# Shaping a nanobody for an Amycolatopsis DUF732 protein

A tyrosine sits on one of this target's helices, near a strand rich in valine and isoleucine. The target is a DUF732 domain-containing protein from Amycolatopsis, possibly just one domain of it.

Target sequence: MNRTIARATGAAVVLAGLMTLAPSVASAEETRAFLGTTVEKTSASAKRTALQQAYDHASAYGYTQDQCVIIHLYSVKISFVMYRGEAGIHCTK

Starting nanobody: DVQLQASGGGSVQAGGSLRLSCVASQNIFSSYEVGWYRQVPGSQRERVALIYKDDIFYAGSVEGRFTISRDNAKNSIYLQMNNLKPEDSAVYYCRAIVPGSYWGQGTQVTVSS

This is the structural model for those sequences.
Amino acid sequence: MNRTIARATGAAVVLAGLMTLAPSVASAEETRAFLGTTVEKTSASAKRTALQQAYDHASAYGYTQDQCVIIHLYSVKISFVMYRGEAGIHCTK
Amino acid sequence: DVQLQASGGGSVQAGGSLRLSCVASQNIFSSYEVGWYRQVPGSQRERVALIYKDDIFYAGSVEGRFTISRDNAKNSIYLQMNNLKPEDSAVYYCRAIVPGSYWGQGTQVTVSS
Repeated sequence: MNRTIARATGAAVVLAGLMTLAPSVASAEETRAFLGTTVEKTSASAKRTALQQAYDHASAYGYTQDQCVIIHLYSVKISFVMYRGEAGIHCTK
Repeated sequence: DVQLQASGGGSVQAGGSLRLSCVASQNIFSSYEVGWYRQVPGSQRERVALIYKDDIFYAGSVEGRFTISRDNAKNSIYLQMNNLKPEDSAVYYCRAIVPGSYWGQGTQVTVSS
């Protein structure tokens, strides 16, 4: 075997062209999901802070609260005195 | 399509009160998510108050001063605004989430010192 046949690895370079599929880049609309998870002493506080955390995450990616809808929002008792809040939002710009 | 009409804005002195109303042309406020938003020129809309199912949420800057309510028989939501401050000056919008997302026309609130 010589170095010329070793150029067959050049076929791997050609495959880079097939990776021009950039679906999210071509979209005029971007929809993303954001999550919040917090632990608080009450169910109400756990839900409130989880939802705020989800909105804060969305804000870091350039979404505003008016672009978002709630997918889920609930709490789970995780100990005698603590609740975990869970929030999910979908945002579209 | 469904129309939302927000009203009740106006000018008041700091410490005053206003009550905003938002009425829908159809029964959409029985939905899971309804609320009030506000926008100052040059800024993005921010959530002021929200009803999600049985839960009510307020922005921290208005908690204790503002109260959201819903009257499904009248297809309406309300925002009672007490102890108004100049920083509450904005255009206020109502929103409802049913199949789709609906916005009311804005109503201007102006609070002077």

All structures and outcomes here are model predictions, untested by experiment. Each candidate is compared with the parent sequence, the best design up to that point. Changes are always in the binder, numbered sequentially rather than by an antibody scheme.

## Positions across the CDR loops

Is there any binding benefit from Glu33→Ile with Arg95→Glu?

Prediction: None, the pair is a liability. It removes an acid from CDR1 and reverses a charge in CDR3. Neither this candidate nor the starting design has a reliable placement on the target, so contacts cannot explain the loss.

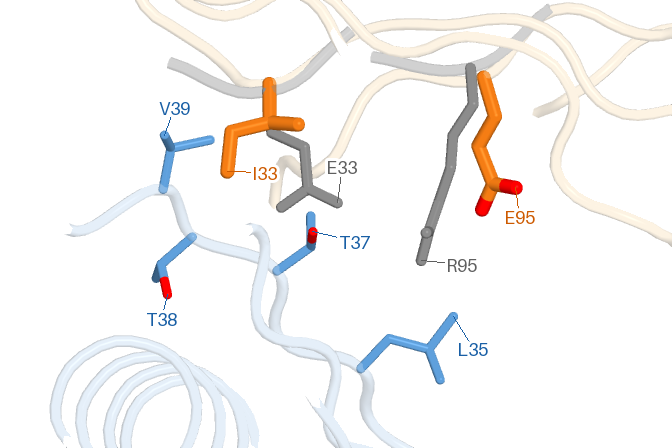
Glu33→Ile and Arg95→Glu near target Leu35, Thr37, Thr38 and Val39, with the parent overlaid on the candidate's pose (old side chains gray, new orange, target residues blue). Dashes in these pictures mark polar contacts in a single prediction; only those that persist from model to model count as bonds in the text.

Would Tyr52→Phe with Arg95→Tyr disrupt binding?

Prediction: Yes, binding suffers. CDR2 loses a hydroxyl and CDR3 trades a positive charge for a ring, while the binder's position remains uncertain.

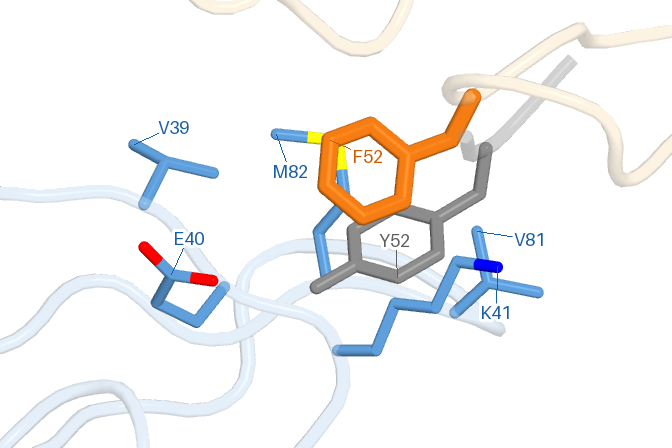
Tyr52→Phe near target Val39, Glu40, Lys41, Val81 and Met82, with the parent overlaid.

After Tyr52→Trp, Asp55→Thr and Ile97→Asp, does binding go down?

Prediction: Yes, it goes down. CDR2 gains bulk and loses an acid, and CDR3 acquires one. No dependable interface emerges to show which matters.

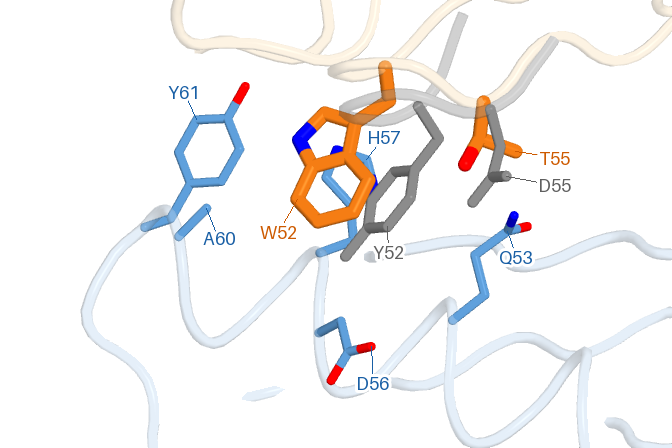
Tyr52→Trp and Asp55→Thr near target Gln53, Asp56, His57 and Tyr61, with the parent overlaid.

Would Glu33→Gln, Tyr52→Gly and Arg95→Lys together be a gain or a loss?

Prediction: A loss. Two changes are conservative, while glycine removes a whole aromatic side chain. With the placement still unresolved, none can be singled out.

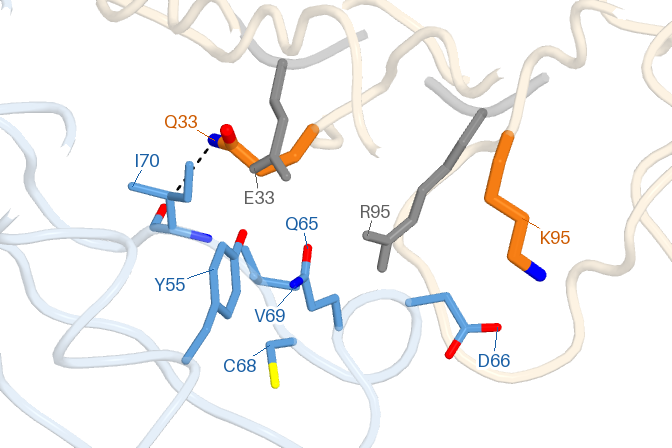
Glu33→Gln and Arg95→Lys near target Tyr55, Gln65, Asp66, Cys68, Val69 and Ile70.

What happens to binding with Glu33→Leu, Phe57→Tyr and Arg95→Tyr?

Prediction: It decreases. Two charges disappear and a CDR2 ring gains a hydroxyl, but the model cannot settle where the binder sits.

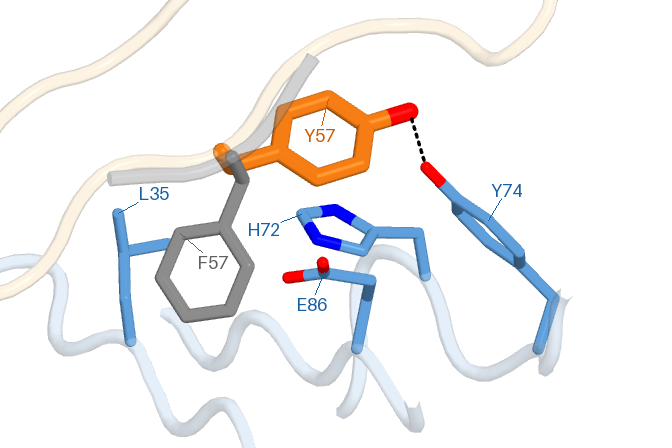
Phe57→Tyr near target Leu35, His72, Tyr74 and Glu86, with the parent overlaid.

Does Asp55→Tyr bring any benefit?

Prediction: No, it does harm. A large ring replaces a small CDR2 acid, with no trustworthy contacts to explain the result.

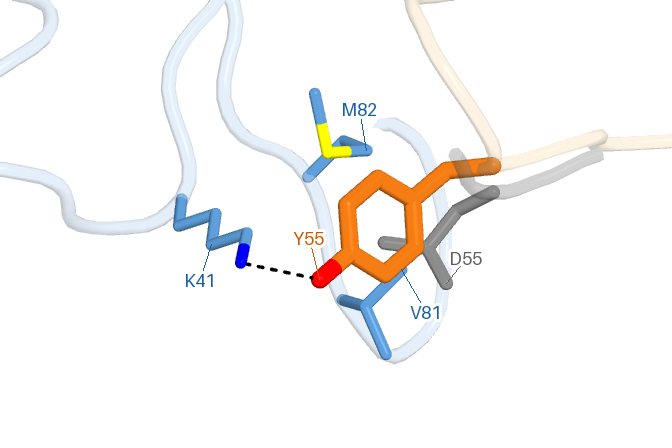
Asp55→Tyr near target Lys41, Val81 and Met82, with the parent overlaid.

Would Glu33→Gln alone disrupt binding?

Prediction: No, it greatly enhances binding. The binder now takes a defined position, with Gln33 lying against target Ile70 and hydrogen-bonding to its backbone. A neutral amide probably suits this spot because it can donate and accept hydrogen bonds without burying a charge beside a greasy side chain. Its earlier showing alongside Gly52 and Lys95 suggests that those companions masked the benefit. Gln33 is carried forward.

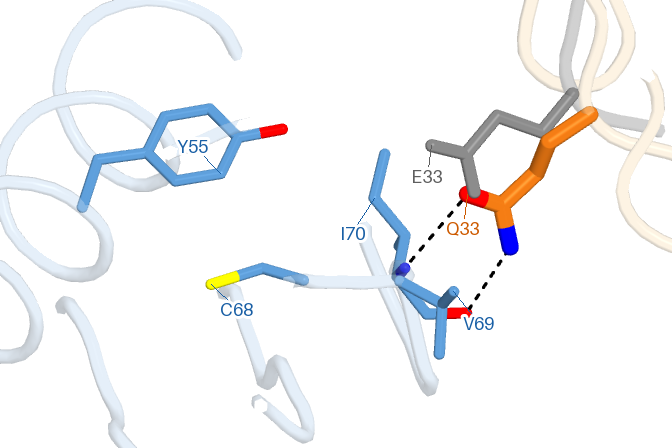
Glu33→Gln beside target Tyr55, Cys68, Val69 and Ile70.

## CDR3 and CDR2 at the target surface

Does binding drop after Ile97→Ala with Gly100→Asn?

Prediction: No, it rises sharply. In CDR3, Ile97 rests against target Val69, whereas Ala97 only grazes it. Position 100 makes no lasting contact either way. Less bulk may let the loop sit more comfortably, but the contacts do not explain the gain, and neither change can take sole credit. Both join the parent sequence.

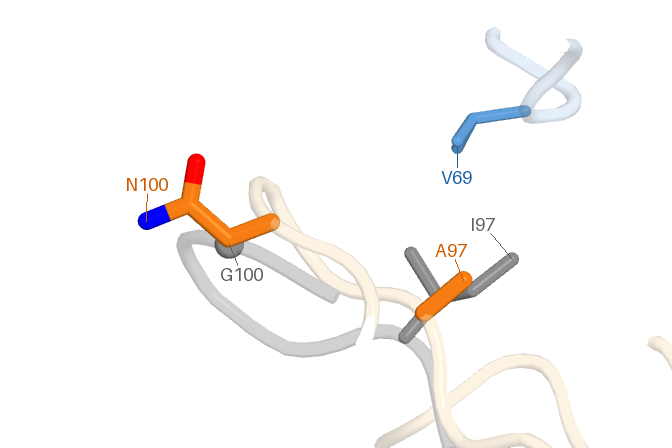
Ile97→Ala and Gly100→Asn, with target Val69.

Is Asp54→Thr a gain or a loss?

Prediction: Neither one. This CDR2 position has no sustained contact with the target as either residue, which may be why its charge matters little. The parent sequence keeps Asp54.

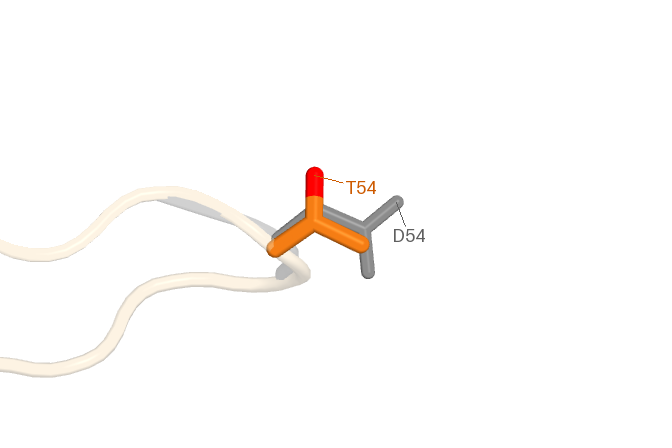
Asp54→Thr, with no target residue close enough to draw.

How does binding respond to Leu50→Ile, Tyr52→Phe and Asp55→Asn?

Prediction: It decreases steeply. Leu50 brushes target Leu51, Tyr55 and Ile70, while Ile50 presses on Ile70 alone. Phe52 keeps the tyrosine's contacts with target Ile70 and Leu73 and adds His72. The binder's Arg47 also reaches target Tyr55. However, the salt bridge from binder Asp55 to target Lys47 becomes a neutral hydrogen bond. That may contribute to the loss, though the three CDR2 changes are not separated here.

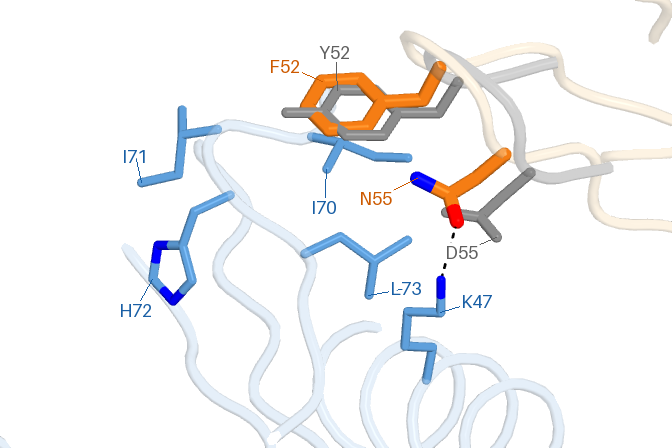
Tyr52→Phe and Asp55→Asn beside target Lys47, Ile70, Ile71, His72 and Leu73.

Is anything gained from Phe29→Leu, Asp54→Thr and Ser101→Asn?

Prediction: Yes, binding benefits. None of the new side chains holds a contact, and Ser101's faint touch on target Val69 disappears. Elsewhere, the binder's framework Arg45 gains a salt bridge to target Asp66, and its Val98 settles against target Val69 as Gln33 leaves that residue. The benefit therefore looks indirect, perhaps from a small shift in seating. Thr54 alone makes no evident difference, and the other two are not tried singly. All three are kept.

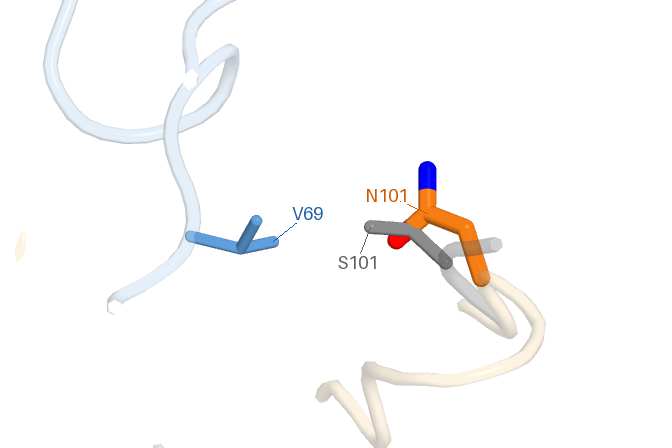
Ser101→Asn, with target Val69.

## Contacts along the target's strand and helices

Would Gln33→Glu, Ala97→Ile and Val98→Ala disrupt binding?

Prediction: Yes, severely. Glu33 keeps both the packing and the backbone hydrogen bond with target Ile70, but returns a charge to a hydrophobic neighborhood. Ile97 leans on target Val69 again, while Ala98 loses the valine's contact there. Any of these could contribute, and similar contacts evidently need not mean similar predicted binding.

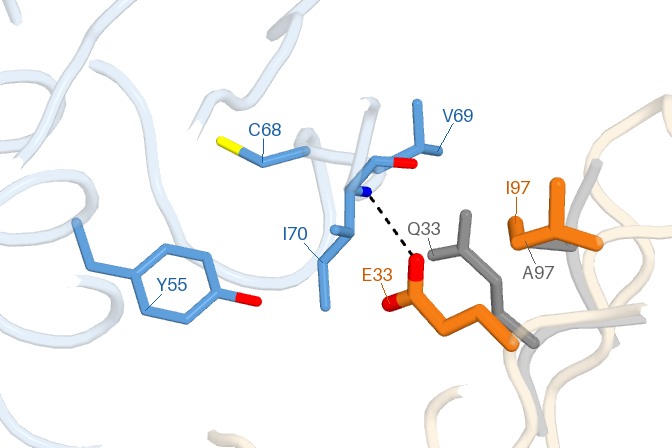
Gln33→Glu and Ala97→Ile beside target Tyr55, Cys68, Val69 and Ile70.

Does binding go down with Asp55→Asn alone?

Prediction: Yes, it does. Asn55 hydrogen-bonds to target Lys47 and meets target Leu73, and binder Arg47 gains contact with target Tyr55. But the salt bridge to Lys47 is lost, as is the one between binder Arg45 and target Asp66. Asparagine and aspartate are nearly the same size, so the negative charge is probably what counts. Asp55 stays.

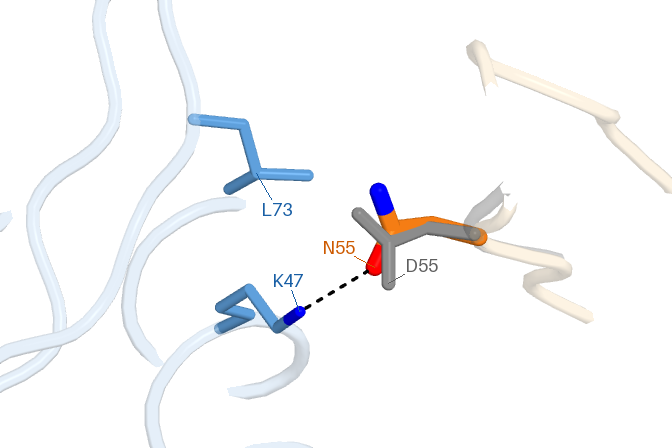
Asp55→Asn beside target Lys47 and Leu73.

Would Phe57→Glu with Arg95→Phe be a gain or a loss?

Prediction: A large loss. In the parent sequence, Phe57 nestles against target Arg48, Leu51 and Leu73, and Arg95 hydrogen-bonds to the backbone of target Asp66 and Cys68. Glutamate is a poor match for leucines, and phenylalanine's side chain cannot donate those bonds. Either or both may explain why the binder loses its defined placement.

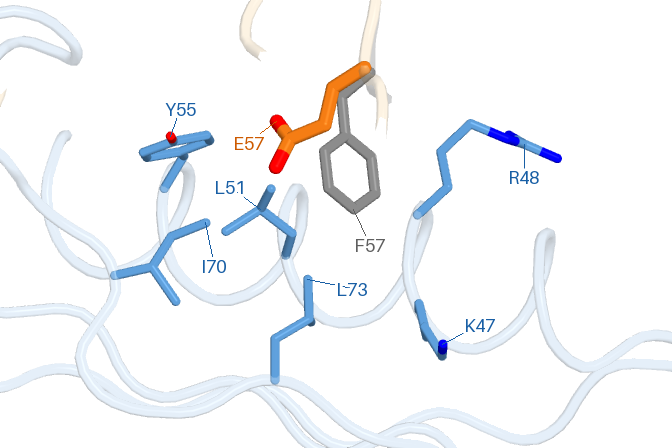
Phe57→Glu laid onto the parent's pose, near target Lys47, Arg48, Leu51, Tyr55, Ile70 and Leu73.

What happens with Gln33→Ser and Val98→Arg?

Prediction: Binding decreases greatly. Ser33 gives up the hold on target Ile70, and the long, charged Arg98 fails to replace valine against target Val69. Binder Ala97 moves closer to Val69, but the bridge from binder Arg45 to target Asp66 breaks. Losing grip on neighboring strand residues is a likely cause.

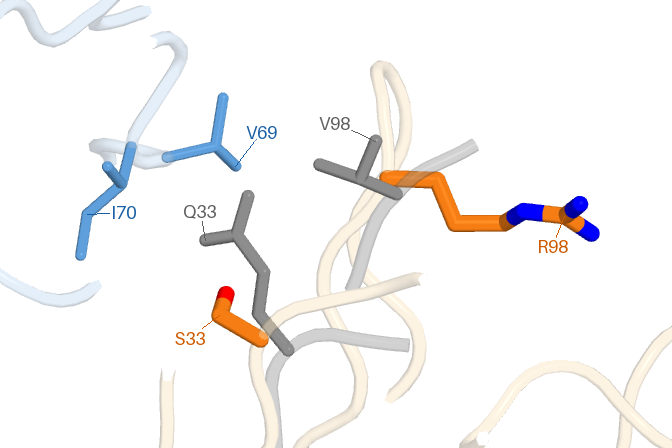
Gln33→Ser and Val98→Arg beside target Val69 and Ile70.

Does Gln33→Ser offer any benefit by itself?

Prediction: None, it is a major liability. Without glutamine's packing and hydrogen bond at target Ile70, the binder has no reliable placement. Serine is neutral too, but probably too short, so this position seems to need reach as well as neutrality.

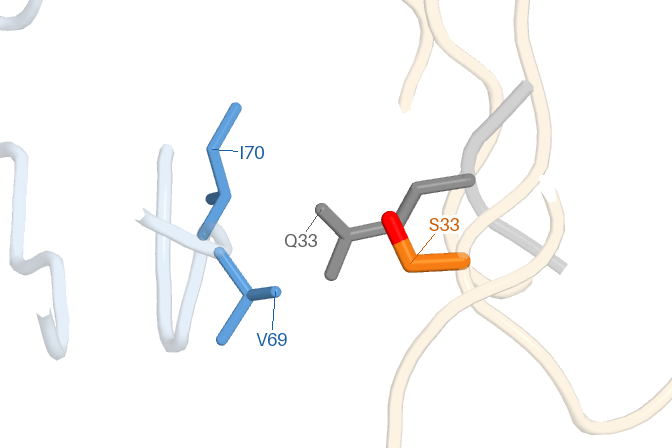
Gln33→Ser beside target Val69 and Ile70.

Would Tyr52→Ser, Phe57→Thr and Arg95→Val disrupt binding?

Prediction: Yes, drastically, and the binder's position becomes uncertain. Small side chains replace the rings that cover target Ile70, Leu73, Leu51 and Arg48, and valine cannot make arginine's bonds to the target backbone. Their individual costs remain unknown.

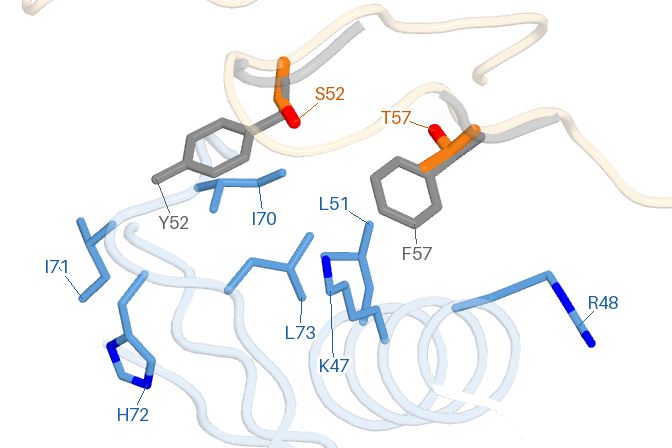
Phe57→Thr and Tyr52→Ser laid onto the parent's pose, near target Lys47, Arg48, Leu51, Ile70, His72 and Leu73.

## The interface as a whole

The best design carries Phe29→Leu, Glu33→Gln, Asp54→Thr, Ile97→Ala, Gly100→Asn and Ser101→Asn. Its predicted binding is far better than the start's, with a confidently modelled interface.

Final sequence: DVQLQASGGGSVQAGGSLRLSCVASQNILSSYQVGWYRQVPGSQRERVALIYKTDIFYAGSVEGRFTISRDNAKNSIYLQMNNLKPEDSAVYYCRAAVPNNYWGQGTQVTVSS

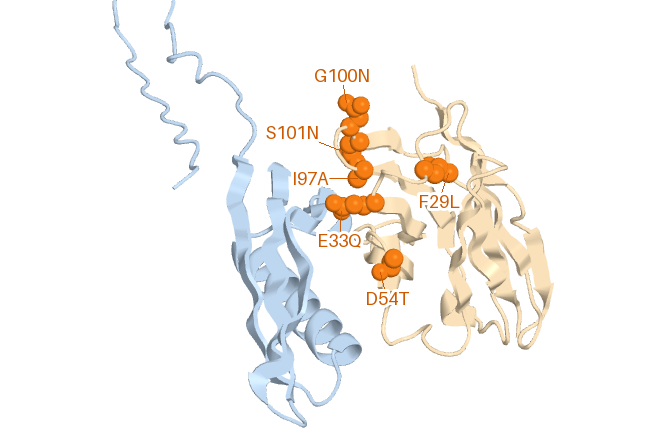
The final complex, with the target pale blue, the binder pale orange and the changed side chains as orange spheres.

The predictions favor a binder that grips the target's strand through both backbone and side chains. The clearest preference is Gln33, neutral and long enough to reach target Ile70. Arg95 adds hydrogen bonds to the backbone of target Asp66 and Cys68, and hydrophobic Val98, beside a small Ala97, covers target Val69.

In CDR2, they favor an acid at position 55 facing target Lys47, and aromatic Tyr52 and Phe57 over the patch around target Leu51, Ile70 and Leu73. The binder's framework completes the interface: Tyr37, Arg45 and Trp103 surround target Asp66, Gln44 meets target Thr64, and Arg47 meets target Gln65.

The predictions argue against glutamate or serine at binder position 33, and against neutralizing Asp55. Replacing Tyr52, Phe57, Arg95 or Val98 also looks unfavorable, although that evidence comes only from combined changes.